The target is a DUF4325 domain-containing protein from Pseudomonadota. Its site is mostly helical, with a hydrophobic patch bordered by charged residues, a short strand and loop, and a long helix toward the C-terminus.

Target sequence: MKTKVFSPEGTDLASRRTAAQLRNQVTTVLQSGEKVAFDLSNVVSISESYADELFGVLALEHGITEFVESISIRSASPVVLRRIAESIKERLDHEKLQETIQTLVTAKHVQQSQALRNALK

Starting minibinder, 74 residues: NSEEEEERMFLDELIEEIKESGSDNENVFKYFLYLMAAVEKGGPEAREYLAEKYGDNEFVKEILEMYEDDEEEE

Here is the predicted structure of the unmutated complex.
């Protein structure tokens, strides 16, 4: 499985139109069965509108479980991560977040059990 | 109760994963989202636990900031 890396232009990500254009490219890559990574090492700030249009919409369309399995964010500061997480939270309602966490907890538990079994051989 | 203990163990585990991800940060955002979702489920009790035990952690500070409710009227 290949991972396509996107490095958004600029240190301050603010344009909703630019975010939507990037989201379209990301969607095409995901539909082909590939994974996506965002390299945010050059990013100092991200606006609410940019984060919403790119990450909020992707999270809503895919659900948070598929989102975290198919998309990674690299080298983002804690503040930038918070802004992205806020956009996702705003798009998902409380019940969807709770259902998502139960799914993630169950999946993480299965992964830990498999790793333990492999380690014990 | 045992359900609350399991939630605390899960929170501890997530924070340890965030700490161990390092500067490469390939999985840090995933664990950050898991932490956000776990805090959403655990409510005020989860937030109090994180503030007491991990309040100096920068990622925990950002999570608590998300739930500091903009409608606080002081």
């Amino acid at each position: 499985m290949k991972t396509k890396v996107f490095s958004p232009e600029g240190t301050d990500l603010a344009s909703r139109r630019t975010a939507a254009q990037l989201r379209n490219q990301v969607t095409t890559v995901l539909q082909s069965g590939e994974k996506v990574a965002f390299d945010l090492s050059n990013v100092v700030s991200i606006s609410e509108s940019y984060a919403d249009e790119l990450f909020g919409v992707l999270a809503l369309e895919h659900g948070i479980t598929e989102f975290v399995e198919s998309i990674s964010i690299r080298s983002a500061s804690p503040v930038v991560l918070r802004r992205i997480a806020e956009s996702i939270k705003e798009r998902l309602d409380h019940e969807k977040l709770q259902e998502t966490i139960q799914t993630l907890v169950t999946a993480k538990h299965v992964q830990q059990s498999q790793a333990l079994r492999n380690a014990l051989k | 109760n045992s359900e609350e203990e399991e939630e605390r163990m899960f929170l501890d585990e997530l924070i340890e994963e965030i700490k161990e991800s390092g500067s490469d940060n390939e999985n840090v955002f995933k664990y950050f989202l898991y932490l956000m979702a776990a805090v959403e489920k655990g409510g005020p009790e989860a937030r109090e636990y994180l503030a007491e035990k991990y309040g100096d952690n920068e990622f925990v500070k950002e999570i608590l900031e998300m739930y500091e409710d903009d409608e606080e009227e002081e």

All structures and outcomes here are computed, not measured: a change in binding means a change in how a structure predictor rates that variant's interface. Substituted residues always belong to the binder, and the partners they touch belong to the target.

Trial 1 makes F10I in helix 1 and F59Y in helix 4. F10 lies against target I101, V105 and K108, and F59 against P78 and L81. The pair comes out ahead in the prediction and becomes the current lead. I10 keeps only V105, while Y59 holds both partners. Small contacts appear elsewhere, but neither substitution can be credited alone.

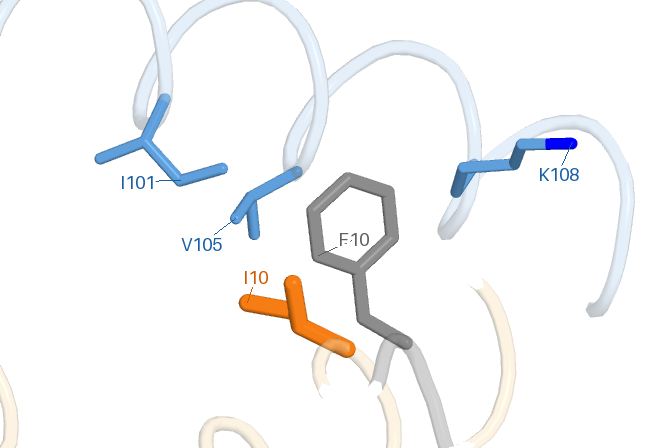
F10I beside target I101, V105 and K108, with the old side chain gray, the new one orange and target residues blue. These views use one predicted model apiece and draw its polar contacts as dashes; the description keeps to bonds found in a majority of the models.

Trial 2 is L33R in helix 2, where the leucine sits against target F67, A85 and I88. The calculation strongly disfavors it and cannot place the binder reliably. The likely cause is a charge forced into a hydrophobic patch, where nothing compensates for its lost water.

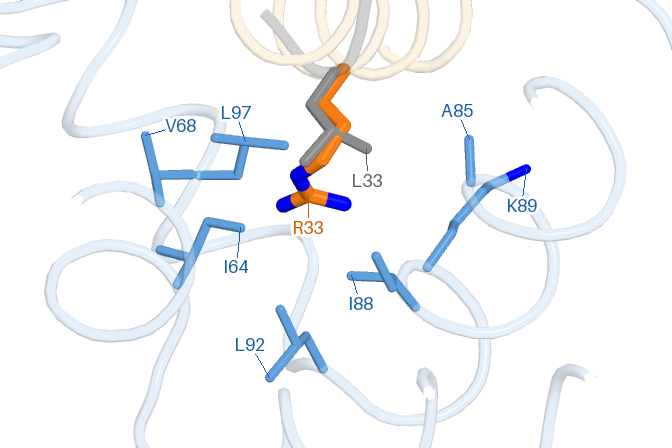
L33R with target V68, A85, I88 and their neighbors.

Trial 3, Y34M, replaces a helix 2 tyrosine touching target V68, T100 and L104. The modelled interface improves, and M34 is carried forward. It reaches L104, V105 and K108, while binder M9, I10 and E13 gain contacts with target H109. A flexible, unbranched side chain may let the target's long helix settle closer to helix 1.

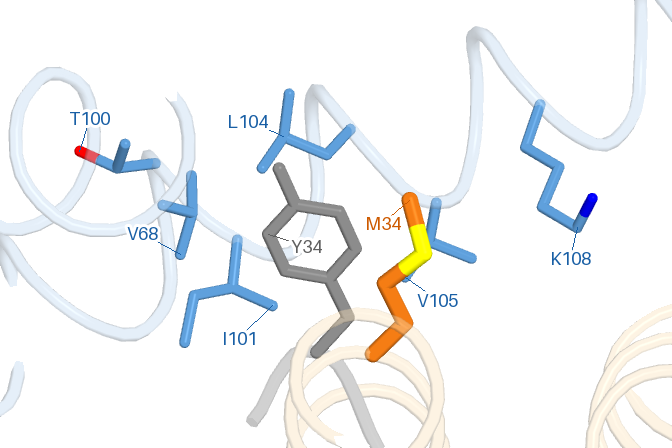
Y34M among target V68, T100, L104, V105 and K108.

Trial 4 pairs E13D with N27D. E13 hydrogen-bonds to target H109 and touches Q112, whereas N27, in the loop before helix 2, has no lasting partner. The prediction is essentially level, so the current lead stays. The shorter D13 keeps Q112 but loses the hydrogen bond, which suggests that bond is dispensable. D27 remains unengaged.

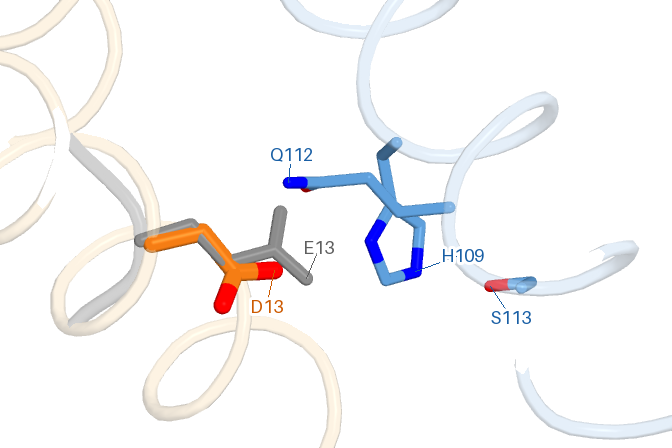
E13D near target H109, Q112 and S113.

Trial 5 is V28A, at a helix 2 position that only grazes target L81. The calculation shows no real preference, and the substitution is not kept. A28 has no regular partner, so the valine was probably contributing little.

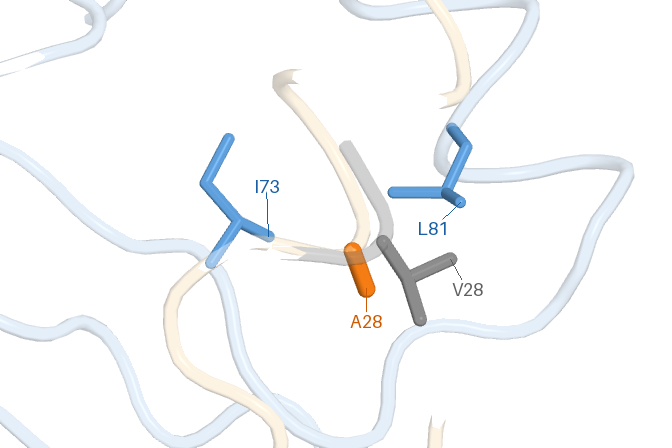
V28A beside target I73 and L81.

Trial 6 combines E26W, F29M, M34K and E72D. F29 in helix 2 nestles among target F67, I73, L81, I84, A85 and I88, and M34 meets L104, V105 and K108. Loop residue E26 skims S72 through R74, and E72 is free. The variant comes out far behind, with no dependable predicted placement. Losing the central ring or putting lysine beside target K108 could each explain it.

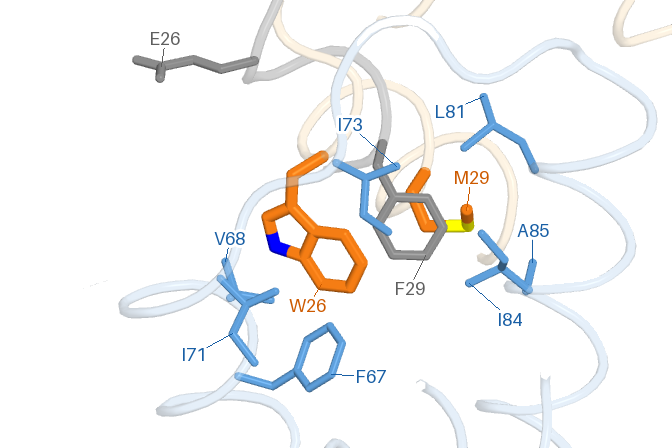
F29M and E26W with target F67, I73, L81, I84 and nearby residues.

Trial 7 makes E17T, F32S, E73R and E74H. E17 in helix 1 forms a salt bridge with target K108 and a hydrogen bond with Q112. F32 in helix 2 covers L81, R82 and A85, while the two tail residues have no partners. The modelled interface deteriorates sharply. T17 hydrogen-bonds to K108 but offers no charge, and S32 hardly reaches L81. Both losses plausibly contribute.

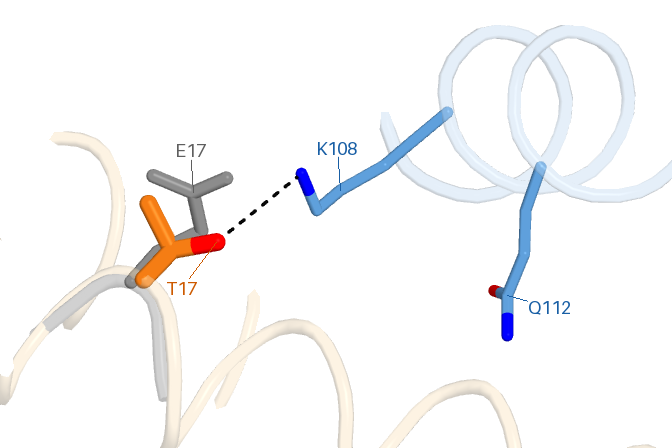
E17T near target K108 and Q112.

Trial 8 brings I10L, E13L, L14Q and F29W. In helix 1, I10 touches target V105 and H109, E13 touches H109 and Q112, and L14 touches K108. F29 occupies the hydrophobic patch. This set is disfavored by the calculation. W29 keeps the same partners, but helix 1 shifts its contacts toward target L116 and R117, and binder E17 loses its salt bridge. That slippage may be the cost, although the tryptophan cannot be cleared.

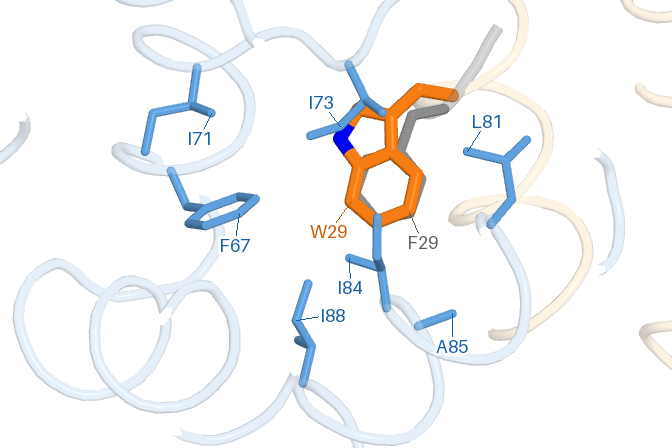
F29W among target F67, I73, L81, I84, A85 and I88.

Trial 9 joins F32G with M66Y. F32 covers target L81, R82 and A85, and M66 in helix 4 rests on R82, A85 and E86. The pair falls far behind in the prediction, and the binding arrangement becomes uncertain. Glycine removes the ring and tends to destabilize helices. With trial 7, this points toward F32 mattering, though neither trial isolates it.

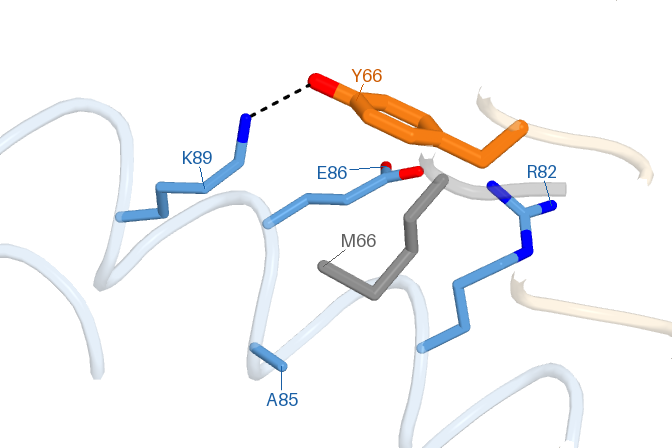
M66Y beside target R82, A85, E86 and K89.

Trial 10 makes E6V and E62K. E6 in helix 1 hydrogen-bonds to target H109, while E62 in helix 4 touches P78 and V79 and forms a salt bridge with R82. The calculation heavily disfavors the result. V6 loses contact, and K62 keeps its neighbors but now sets a positive charge against R82. Binder E65 picks up a salt bridge to that arginine, apparently without making up the loss.

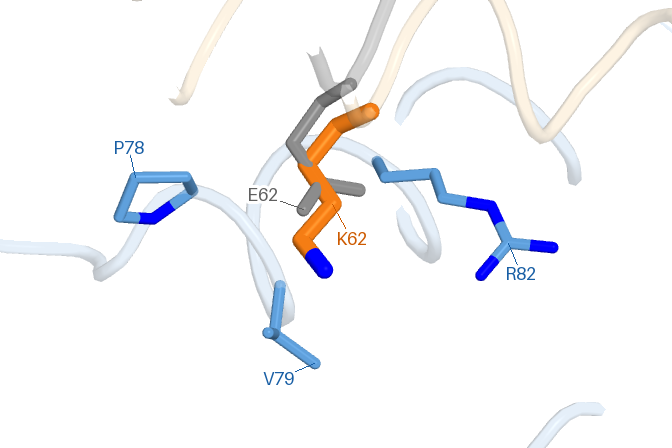
E62K with target P78, V79 and R82.

Trial 11 is L14D alone, replacing the leucine that leans on target K108. The modelled interface deteriorates badly. Despite the opposite charges, D14 makes no stable contact with the lysine. This position probably needs a nonpolar group against the lysine's hydrocarbon stem, and aspartate may also weaken helix 1.

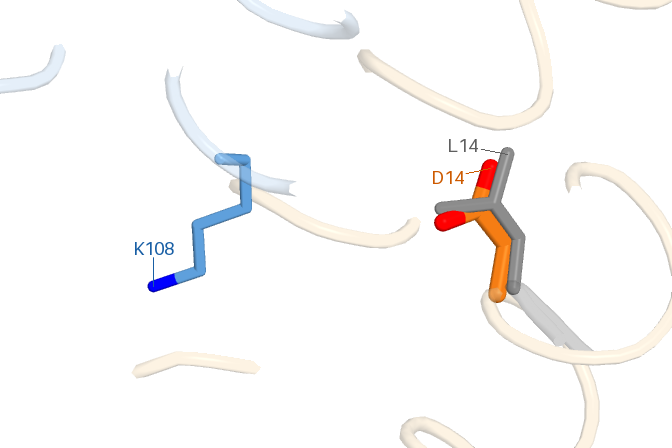
L14D next to target K108.

Trial 12 tries M9T and M66N. M9 in helix 1 touches target H109, and M66 touches R82, A85 and E86. The prediction scarcely moves, leaving the current lead in place. T9 only brushes H109, and N66 only brushes R82 and E86, so neither methionine looks essential.

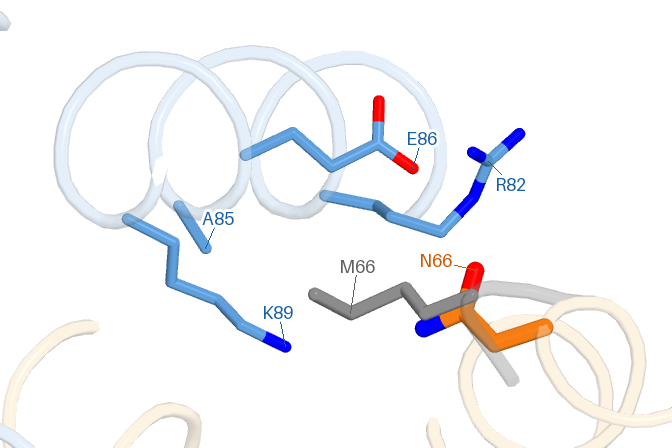
M66N near target R82, A85, E86 and K89.

Trial 13 combines E26L, E40A, E65V and M66K. E26 skims the target strand, and E40 in helix 2 hydrogen-bonds to H94 and touches Q98. In helix 4, E65 and M66 both meet R82, with M66 also on A85 and E86. The variant comes out well behind in the prediction, a large drop. A40 loses the hydrogen bond, V65 loses contact, and K66 lands near target K89. Since asparagine was tolerated at 66, charge repulsion is a better suspect there than loss of methionine, but the blame may be shared.

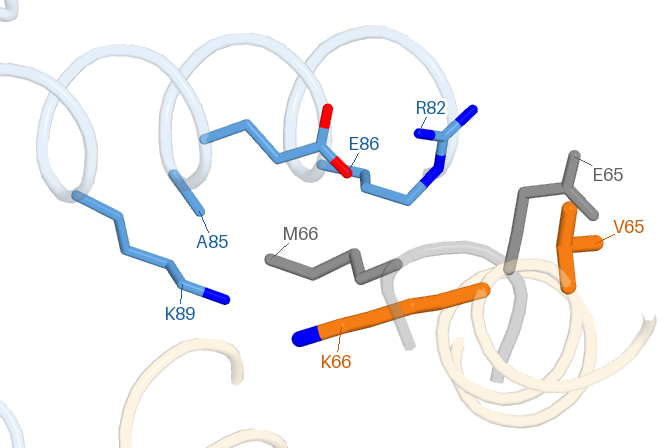
M66K and E65V with target R82, A85, E86 and K89.

Trial 14 makes N25G, N27D, V28A and Y59A. Loop residue N25 grazes target I73, N27 is free, V28 grazes L81, and Y59 touches P78 and L81. The calculation favors the set, and all four enter the current lead. G25 makes a backbone hydrogen bond to target S75, and D27 touches S72 and bonds to the backbone of I73. A28 makes only light contact, and A59 retains P78. N27D and V28A brought no gain earlier, so the benefit may come from glycine's flexibility, the smaller residue at 59, or the combination.

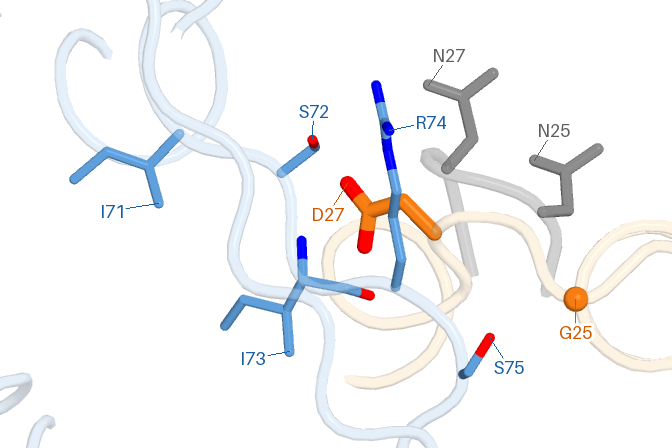
N27D and N25G along target I71 through S75.

Trial 15 pairs the reversion I10F with E62L. I10 touches target H109, and E62 meets P78, V79 and R82, with a salt bridge to the arginine. The modelled interface deteriorates steeply. The binder shifts: F10 contacts V105, L62 keeps only a nonpolar contact with R82, and binder E6 and E13 lose their bonds to H109. As in trial 10, removing the acid at 62 accompanies a large loss, again alongside another change.

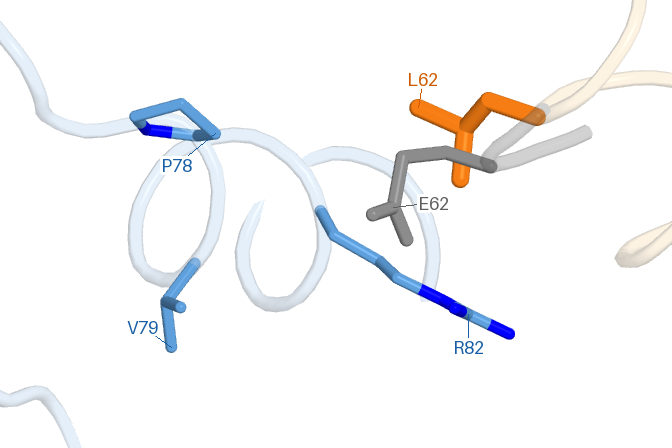
E62L beside target P78, V79 and R82.

Trial 16 makes N1S and E17D. N1 has no partner, and E17 forms a salt bridge with target K108. This pair comes out ahead in the prediction and is carried forward. S1 stays free and D17 keeps the bridge. Binder S23 now bonds backbone to backbone with target S75, while the hydrogen bonds from G25 and D27 disappear. These contacts do not clearly explain the gain.

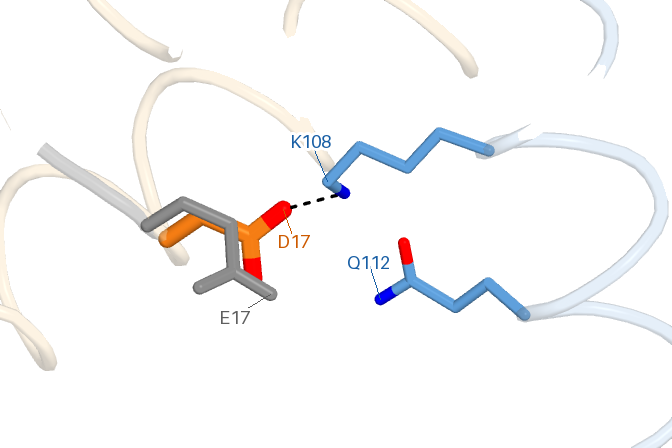
E17D near target K108 and Q112.

Trial 17 tries I18V and K30P. I18 in helix 1 has no partner, while K30 in helix 2 touches target V68 and forms a salt bridge with E69. The calculation rates it about even, and neither is kept. V18 stays free, P30 only skims V68, and the loop rearranges its bonds to target S75. Proline is perhaps tolerated because it sits near the start of the helix.

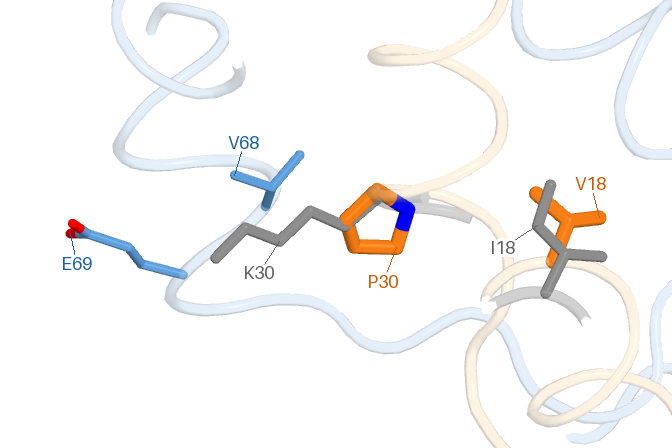
K30P and I18V with target V68 and E69.

The overall best is the design from trial 16, carrying N1S, F10I, E17D, N25G, N27D, V28A, Y34M and F59A. Its interface is confidently modelled and strongly favored over the start.

Final sequence: SSEEEEERMILDELIEDIKESGSDGEDAFKYFLMLMAAVEKGGPEAREYLAEKYGDNEAVKEILEMYEDDEEEE

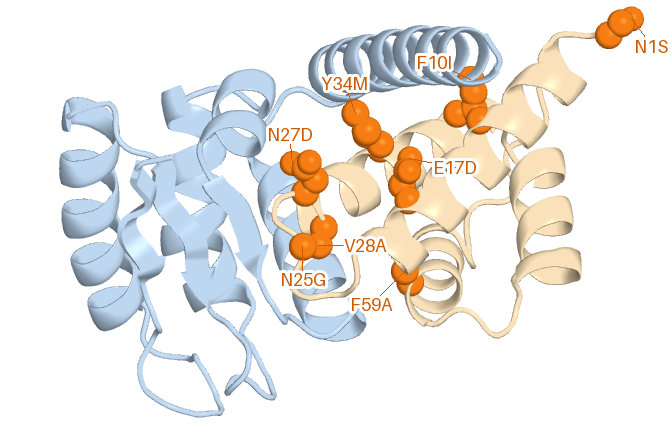
The whole final complex, with the target pale blue, the binder pale orange and side chains that differ from the start as orange spheres.

For this target, the predictions favor a hydrophobic center on binder helix 2, with F29, F32 and L33 covering the patch around target L81 and A85, and a flexible M34 against L104, V105 and K108. Target K108 appears to want both a nonpolar neighbor at binder 14 and an acid at 17. At the rim, the favored designs keep E62 opposite target R82, E40 at H94, and E6 and I10 at H109. They also have a loop that can hydrogen-bond to the target around I73 to S75. Binder positions 9, 28, 30 and 59 seem forgiving.

The clearest things to avoid are arginine at 33 and aspartate at 14, each tested alone. Trials with several substitutions also argue, less directly, against shrinking F32, removing the acid at 62, or placing lysine at 34, 62 or 66 near the target's own positive charges.